# Fitting an antibody to a dynein light chain

How do you grip a surface that is oily in one place and charged right beside it? At this site, helices and strands present nonpolar side chains among acidic and basic ones. A binder has to cover the former without stranding the latter away from water.

Our target is a dynein light chain from Digenea: MLSSTEKSKRPTEKRAVIKNADMHSEVQEDAVQIAAYALERFHIEKDIAAHLKKEFDRKHGPTWHCVIGKNFGSYVTHETGNFIYFYLQDRAILLFKSG

Our starting binder is an antibody Fv: VH: QVQLQESGPGLVKPSETLSLTCTVSGGSINSIKYYWGWIRQPPGKGLEWIGSIYLTGRTDYNPSLKSRVTISVDTSKNQFSLKMNSMTAADTAVYYCARERLLWILGEEVTPTFNIDYWGQGTLVTVSS VL: QSALTQPPSVSGAPGQRVAISCTGSSALTENGFIVHWYQQLPRTAPKLLIYGNDRRPSGVPDRFSGSQSGTSASLVITGLQPEDEADYFCQSLDLDTDETVFGTGTKVTVL

Predicted starting complex, target first:
Amino acid sequence: MLSSTEKSKRPTEKRAVIKNADMHSEVQEDAVQIAAYALERFHIEKDIAAHLKKEFDRKHGPTWHCVIGKNFGSYVTHETGNFIYFYLQDRAILLFKSG
Amino acid sequence: QVQLQESGPGLVKPSETLSLTCTVSGGSINSIKYYWGWIRQPPGKGLEWIGSIYLTGRTDYNPSLKSRVTISVDTSKNQFSLKMNSMTAADTAVYYCARERLLWILGEEVTPTFNIDYWGQGTLVTVSS
Amino acid sequence: QSALTQPPSVSGAPGQRVAISCTGSSALTENGFIVHWYQQLPRTAPKLLIYGNDRRPSGVPDRFSGSQSGTSASLVITGLQPEDEADYFCQSLDLDTDETVFGTGTKVTVL
Repeated sequence: MLSSTEKSKRPTEKRAVIKNADMHSEVQEDAVQIAAYALERFHIEKDIAAHLKKEFDRKHGPTWHCVIGKNFGSYVTHETGNFIYFYLQDRAILLFKSG
Repeated sequence: QVQLQESGPGLVKPSETLSLTCTVSGGSINSIKYYWGWIRQPPGKGLEWIGSIYLTGRTDYNPSLKSRVTISVDTSKNQFSLKMNSMTAADTAVYYCARERLLWILGEEVTPTFNIDYWGQGTLVTVSS
Repeated sequence: QSALTQPPSVSGAPGQRVAISCTGSSALTENGFIVHWYQQLPRTAPKLLIYGNDRRPSGVPDRFSGSQSGTSASLVITGLQPEDEADYFCQSLDLDTDETVFGTGTKVTVL
């Protein structure tokens, strides 16, 4: 029971991997942390993305955009210093400011 | 300012169940950011994590205690609780409730961790005939 | 036999520097090792002192600092003061088992 590899209840089971970032390190940590909370609290990818975007608008000013999924391509223009693309668990997460 | 306060009996007989409650003030227990935990400190020994609970009801327990521990949350009272069955003299300790925070630390890798940013004052529980 | 080991005690005179080691087992440290430190003054609850290896919460004096390398972490107190006489605990997370693990504790004595 305790040796099961299926430990989806605690968010520490998989590491985050930052694939590309133009963002201060403390803000990168904030992105990963808010995403981790959202993945634990919400179940639908749209709701997870909405939470992350809204928290970033509140904390870091508008206008943020968030895309979350398992496999997607992207090409976007972002404000300097306000872009991160990372994996958390089995999801790719794109978060950037443009507006 | 967040404050945590343990309440419950200070004396428990061997084989009986310990029941402790932690009351949270100055903040909501129903927070996406925090886990709520119990830690104990036996006399002459260090700190031992007992377990933690999240707002969804998810619990994580110390494997050495898991068979006799239940942690629960009551959001309407802004409280969380510890029950520990089959108490023995070895369970005599100061029991702390705690607010835990999940952190992701950027370094060579992005590493998750938990710290405890607020502790209750602690309550001594003595197991004695 | 603890997964996180600290010296039982260290001591120093006022104004001096003391260092407290916190050494993790290879099993605890091999997948990532992040250490937090707590100060426990006599007859009080522990208080977060350092987190994320080297970060200070608001209100903690800059004479407290932390570092981590390999399987070991260190808490350093410079300009040692009488009120620093306390027990100090390191803490980490076992990433394989999700257990919160505390170090064995170190008593700091100010001479």

Every structure and effect I report comes from computer prediction rather than measurement. Numbering runs sequentially along each chain. Binder residues carry VH or VL, and unlabelled ones belong to the target. Each trial builds on the best design so far, which I call the reference.

At the outset, CDR-H3 lays VH Trp104 against Val32, Ala36 and Leu88, among others. CDR-H1 and CDR-H2 meet the helix bearing Tyr37 and Glu40, while CDR-L3 approaches Arg10 and Thr12.

## CDR-H2 and its neighbours

Trial 1 combines VH Tyr54→Arg, VH Val110→Ser and VL Leu93→Pro, which make the predicted interaction weaker than the reference's. In CDR-H2, the arginine replaces packing on Glu40 with a salt bridge. In CDR-H3, the serine gains a backbone hydrogen bond with Ala16 but gives up packing on Ala16 and Ile18. The CDR-L3 proline loses Thr12, and the pose shifts. Perhaps the new polar bonds cannot repay the lost packing.

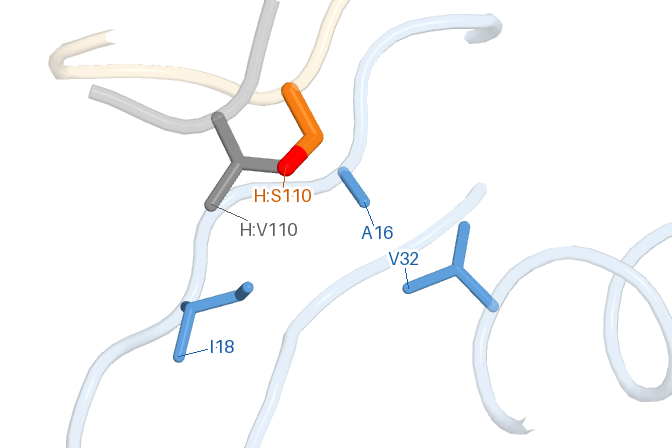
VH Val110→Ser near Ala16, Ile18 and Val32, with the old side chain gray, the new one orange and the target blue. These views use one predicted model apiece and draw its polar contacts as dashes; the discussion ignores those that don't recur across predictions.

In trial 2 we examine VH Asp60→Tyr with VL Thr100→Leu. Modelled binding is essentially unaffected. The CDR-H2 aspartate's salt bridge to Arg10 gives way to tyrosine packing along Ser8, Lys9 and Arg10, plausibly an even trade. VL position 100, in CDR-L3, only grazes Arg10 either way.

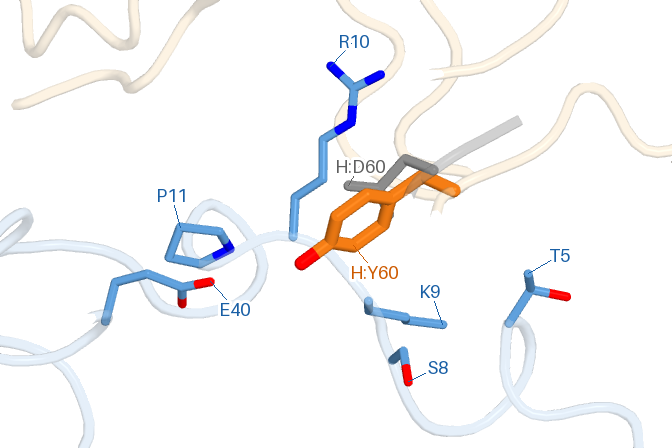
VH Asp60→Tyr beside Ser8, Lys9 and Arg10.

Trial 3, VH Arg58→His with VH Ile105→Leu, leaves the predicted hold about as it was. The histidine drops the CDR-H2 arginine's bonds to Glu40 and the Lys9 backbone, but it also removes a positive charge near Arg10, which may compensate. The CDR-H3 swap remains at the fringe of Glu29.

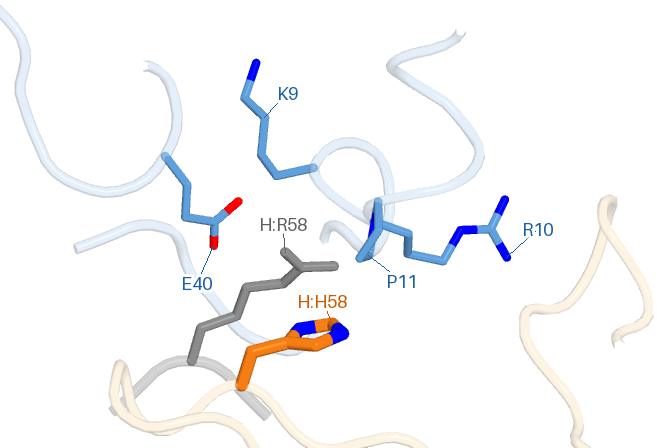
VH Arg58→His with Lys9, Arg10 and Glu40.

Following VH Tyr54→Val and VL Thr100→Leu in trial 4, the binder is expected to bind more strongly. The valine relinquishes Glu40 and the leucine still skims Arg10, so their own contacts don't explain it. Elsewhere, VH Val110 gains a backbone hydrogen bond with Ala16, and VH Thr111 and VH Pro112 settle on Arg15. This design becomes the reference.

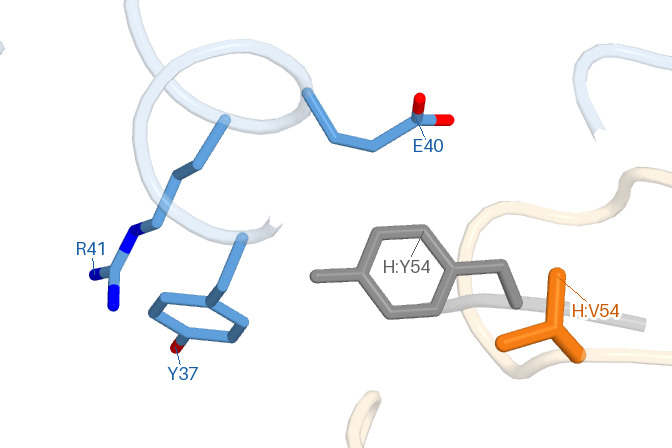
VH Tyr54→Val near Tyr37, Glu40 and Arg41.

Trial 5, the reversal VH Val54→Tyr, does not appreciably alter predicted binding. The ring just brushes Tyr37, and VH Thr111 slips off Arg15. The valine therefore seems inessential to the previous gain, and it stays only because the reference is unchanged.

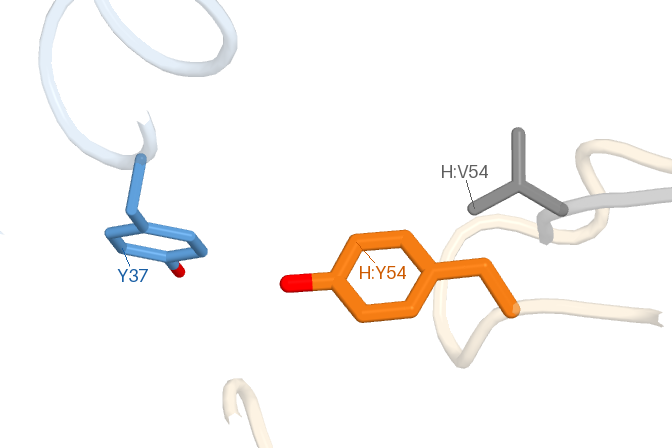
VH Val54→Tyr next to Tyr37.

## Around Pro11, Lys14 and Arg15

Trial 6 brings VH Ser31→Asp, VH Thr111→Ile and VL Arg55→Lys. Their computed effect on binding is a reduction. The CDR-H1 position stays out of contact, the isoleucine still packs on Arg15, and the CDR-L2 lysine keeps the salt bridge to Glu29. The pose moves and VH Pro112 leaves Arg15, but nothing singles out one mutation.

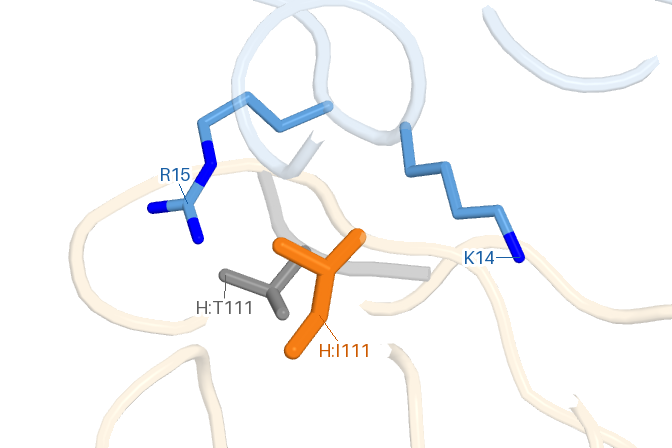
VH Thr111→Ile beside Lys14 and Arg15.

In trial 7, VH Val54→Tyr, VH Leu55→Val and VL Asp96→Leu make the modelled interaction stronger. The CDR-H2 pair has little direct contact. In CDR-L3, however, an aspartate with no steady partner becomes a leucine that packs on Pro11 and hydrogen bonds to Lys14 through its backbone. As the pose shifts, VL Leu95 also bonds to Lys14. Leucine suits a proline ring chemically, though it is not tested alone. All three mutations enter the reference.

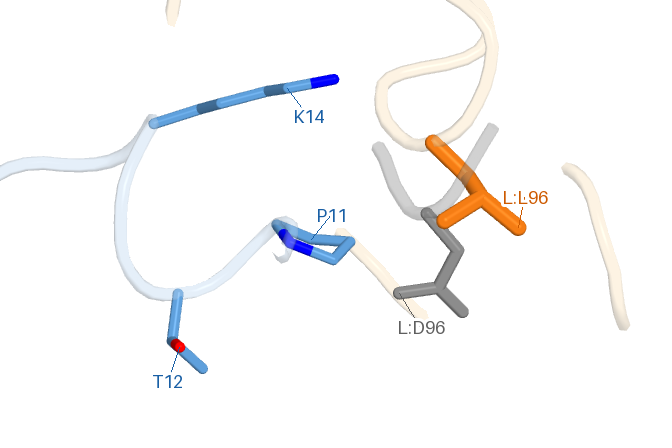
VL Asp96→Leu with Pro11, Thr12 and Lys14.

## The N-terminus and the rim of the site

Trial 8 examines VH Arg58→His, VH Thr59→Asn and VL Gly32→Glu. Predicted binding is diminished. In this reference the arginine lies against Met1 and Leu2, whereas histidine merely grazes Glu40. The asparagine has no steady partner, and the CDR-L1 glutamate forms no salt bridge with nearby Arg15. VH Leu102 also loses its backbone bond to Gln33, so the cost may be spread out.

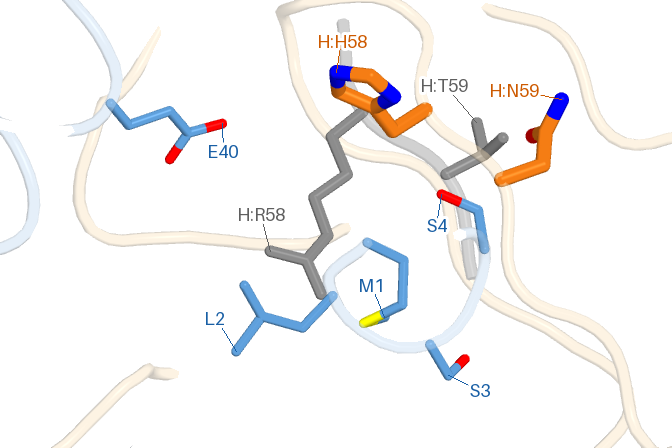
VH Arg58→His and VH Thr59→Asn near Met1, Leu2 and Glu40.

Trial 9, with VH Tyr35→Thr, VH Leu106→Ile and VL Gly32→Asn, leaves the expected hold looser. The CDR-H3 isoleucine keeps the leucine's contacts with Ser25, Gln28 and Glu29 and adds Ile18. But the CDR-H1 and CDR-L1 positions lose their faint touches on Met1 and Arg15, the pose shifts, and VL Asn31 loses its backbone bond to Arg15. Extra packing in one spot does not guarantee a better interface.

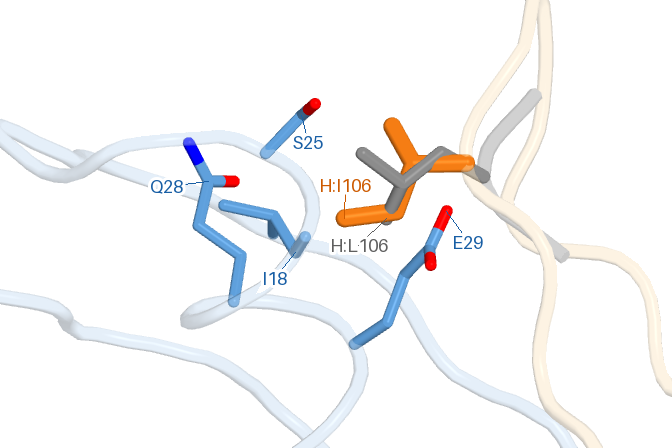
VH Leu106→Ile among Ile18, Ser25, Gln28 and Glu29.

## Where CDR-H3 meets CDR-L3

Following VH Leu102→Val and VL Leu95→Lys in trial 10, the binder is predicted to bind far more weakly. The valine loses the backbone bond to Gln33. The lysine abandons the leucine's packing on Pro11, Lys14 and Arg15 and its backbone bond to Lys14, and the pose shifts. A positive charge probably sits badly in this basic stretch, though either mutation could contribute.

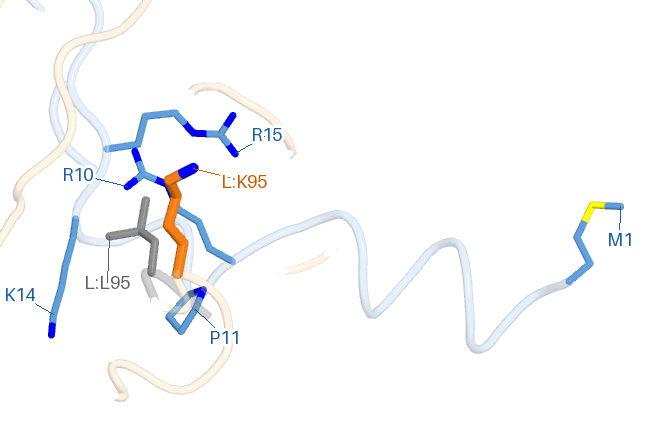
VL Leu95→Lys near Arg10, Pro11, Lys14 and Arg15.

In trial 11, VH Pro112→Ser with VL Asp98→Glu sharply reduces modelled binding. The serine exchanges packing on Lys14 and Arg15 for hydrogen bonds to the Lys14 backbone, while the glutamate loses the aspartate's salt bridge to Lys14. The pose changes, and VL Leu95 and VL Leu96 lose contacts too. Proline's rigidity may have helped hold this region together.

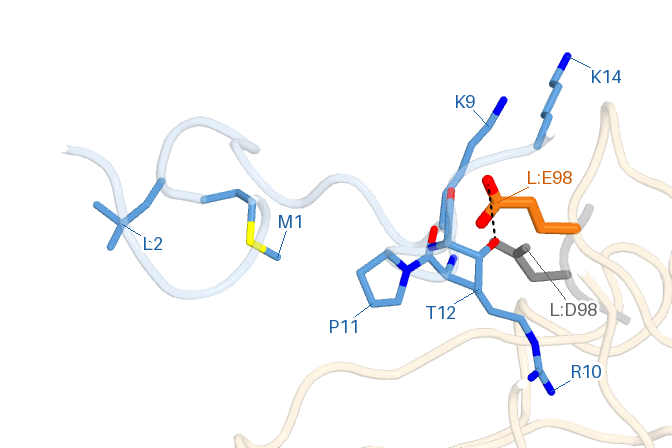
VL Asp98→Glu near Arg10, Pro11, Thr12 and Lys14.

Trial 12 introduces VH Arg58→Ile, VH Glu109→Gln and VL Leu95→Asp. The predicted effect is a reduction. The isoleucine leaves Met1 and Leu2, and the neutral CDR-H3 glutamine loses Val17 and the salt bridge to Arg15. The aspartate forms its own bridge to Arg15 in a shifted pose, but sacrifices the leucine's packing. With either charge at VL position 95 the design fares worse, suggesting a nonpolar preference, although other mutations accompany both.

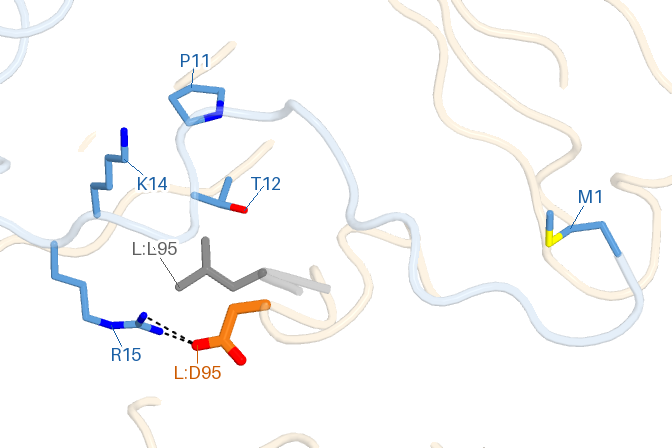
VL Leu95→Asp beside Pro11, Lys14 and Arg15.

## The base of CDR-H3 and the surrounding loops

In trial 13, VH Phe114→Leu alone makes the computed interaction stronger. Neither residue has a steady target contact here, so the effect is presumably indirect, perhaps through how the loops seat. VH Val55 and VH Thr56 now pack on Tyr37, and the latter on Glu40, while VH Leu106 loses Gln28 and its backbone bond to Glu29. We carry this leucine forward.

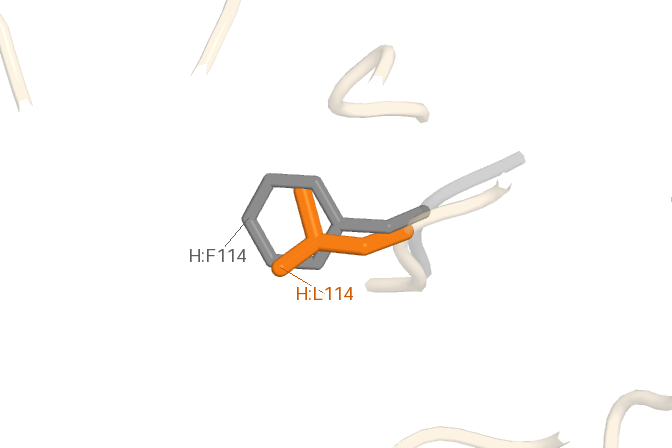
VH Phe114→Leu, with no target residue close enough to be drawn.

Trial 14 examines VH Arg58→Ser, VH Leu102→Pro and VL Asn31→Gly. Expected binding is diminished. The arginine now forms a salt bridge with Glu40, which serine cannot replace. The proline and glycine preserve backbone bonds to Gln33 and Arg15, respectively, but glycine has no side chain to cover Pro11. The pose shifts and CDR-H2 loses its packing on Tyr37, another plausible cost.

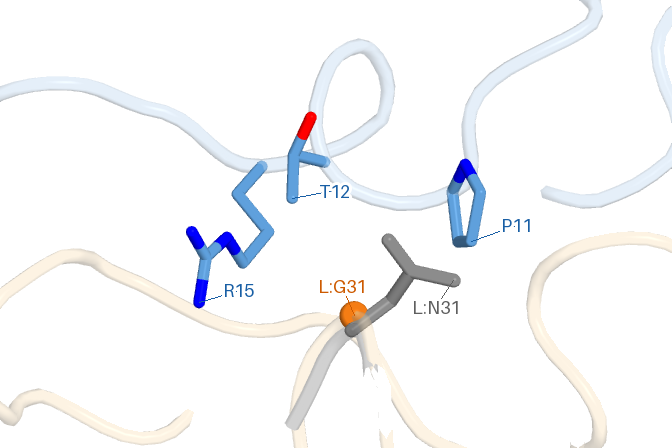
VL Asn31→Gly near Pro11, Thr12 and Arg15.

## Along the strand and its approach

Trial 15, VL Gly32→Lys, leaves the predicted hold much as it was. Like the glycine, the lysine only skirts Arg15, and neighbouring VL Asn31 trades its backbone bond to Arg15 for other contacts with it. A flexible side chain at the rim can presumably keep its charge in water.

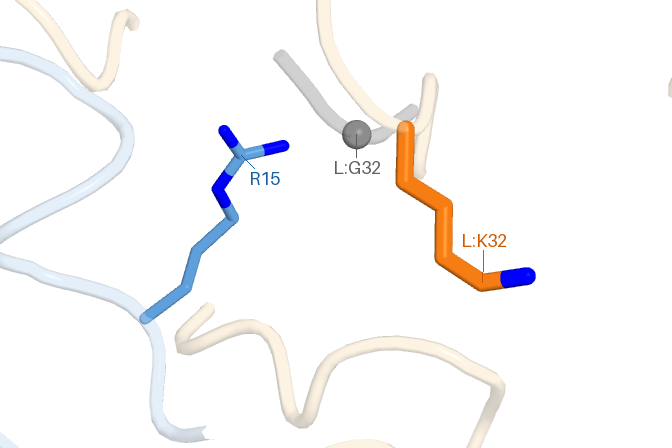
VL Gly32→Lys beside Arg15.

Following VH Val110→Pro in trial 16, the binder is modelled as binding more weakly. The packing on Ala16 and Ile18 survives, as does the backbone bond with Ala16, so the local contacts explain little. Next door, VH Glu109 stops packing on Arg15, which hints that proline constrains the loop unhelpfully.

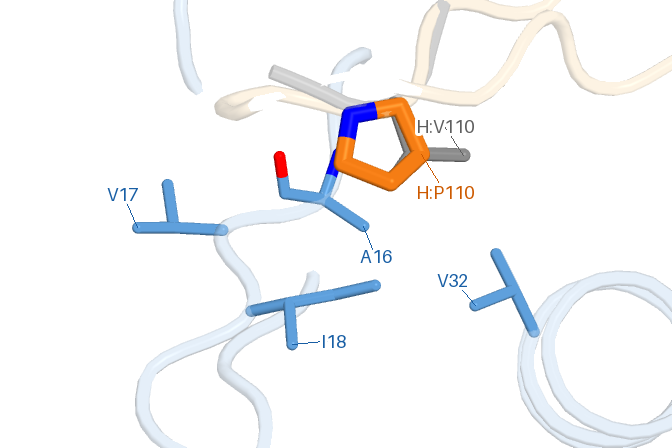
VH Val110→Pro against Ala16, Val17 and Ile18.

In trial 17, VL Leu96→Ile does not noticeably alter predicted binding. The isoleucine gives up Pro11 and only brushes Lys14. That particular packing contact thus seems dispensable, which cautions us against crediting it with the gain in trial 7.

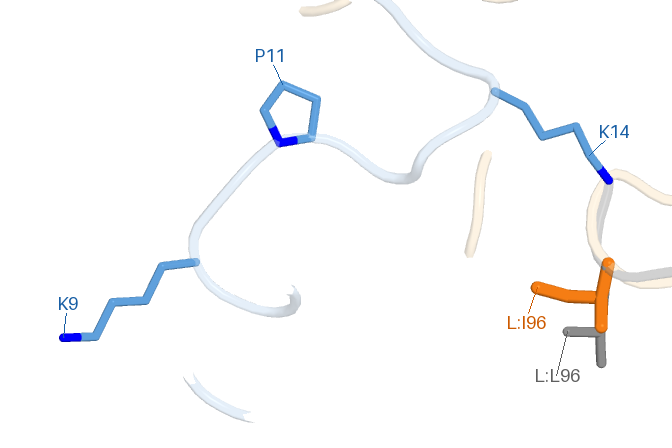
VL Leu96→Ile near Lys9, Pro11 and Lys14.

Trial 18 takes VL Asp98→Glu by itself, and its computed effect is roughly neutral. Both acids form a salt bridge with Lys14. This points toward VH Pro112→Ser, or the combination, as the trouble in trial 11, although the reference has changed since then.

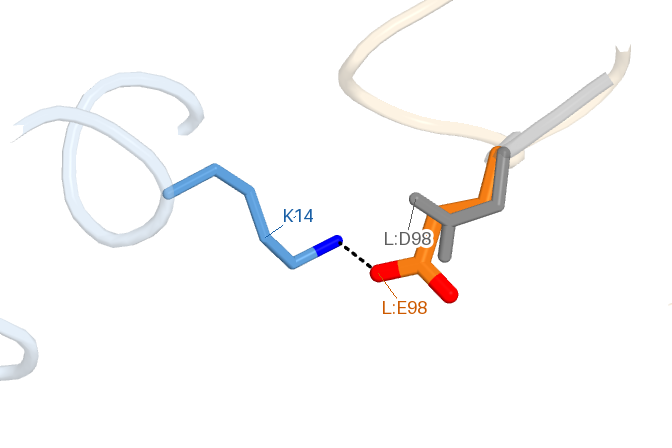
VL Asp98→Glu beside Lys14.

## What the target asks of a binder

The best design overall comes from trial 13: VH: QVQLQESGPGLVKPSETLSLTCTVSGGSINSIKYYWGWIRQPPGKGLEWIGSIYVTGRTDYNPSLKSRVTISVDTSKNQFSLKMNSMTAADTAVYYCARERLLWILGEEVTPTLNIDYWGQGTLVTVSS VL: QSALTQPPSVSGAPGQRVAISCTGSSALTENGFIVHWYQQLPRTAPKLLIYGNDRRPSGVPDRFSGSQSGTSASLVITGLQPEDEADYFCQSLDLLTDELVFGTGTKVTVL

It differs from the start by VH Leu55→Val, VH Phe114→Leu, VL Asp96→Leu and VL Thr100→Leu. Its predicted binding is far better, and its interface is modelled with confidence.

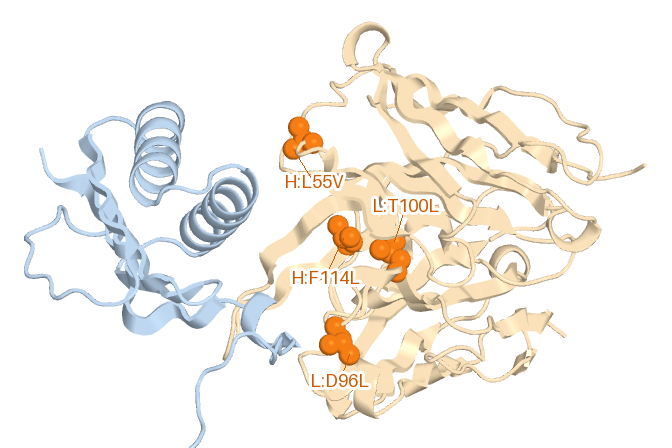
The final complex, with the target pale blue, the binder pale orange and side chains that differ from the start as orange spheres.

The predictions favor a nonpolar centre supplied by CDR-H3. VH Trp104, never varied here, covers Val32, Gln33, Ala36 and Leu88, and VH Leu106 rests on Ser25 and Glu29. VH Val110 packs on Ala16 and Ile18 and pairs with the strand's backbone. Behind the interface, leucine is preferred to phenylalanine at VH position 114.

Along Pro11, Lys14 and Arg15, they favor packing as well as charge pairing. VH Pro112 and VL Leu95 lie against the basic residues, VL position 96 accepts leucine or isoleucine, VH Glu109 pairs with Arg15, and either acid at VL position 98 pairs with Lys14. On the helix, VH Ile32, VH Val55 and VH Thr56 cover Tyr37, while VH Arg58 meets Glu40.

They argue against proline at VH position 110 and, less certainly because those mutations come in groups, against serine at VH positions 110 and 112 or a charge at VL position 95. Above all, be wary of giving up established packing for a new hydrogen bond or salt bridge.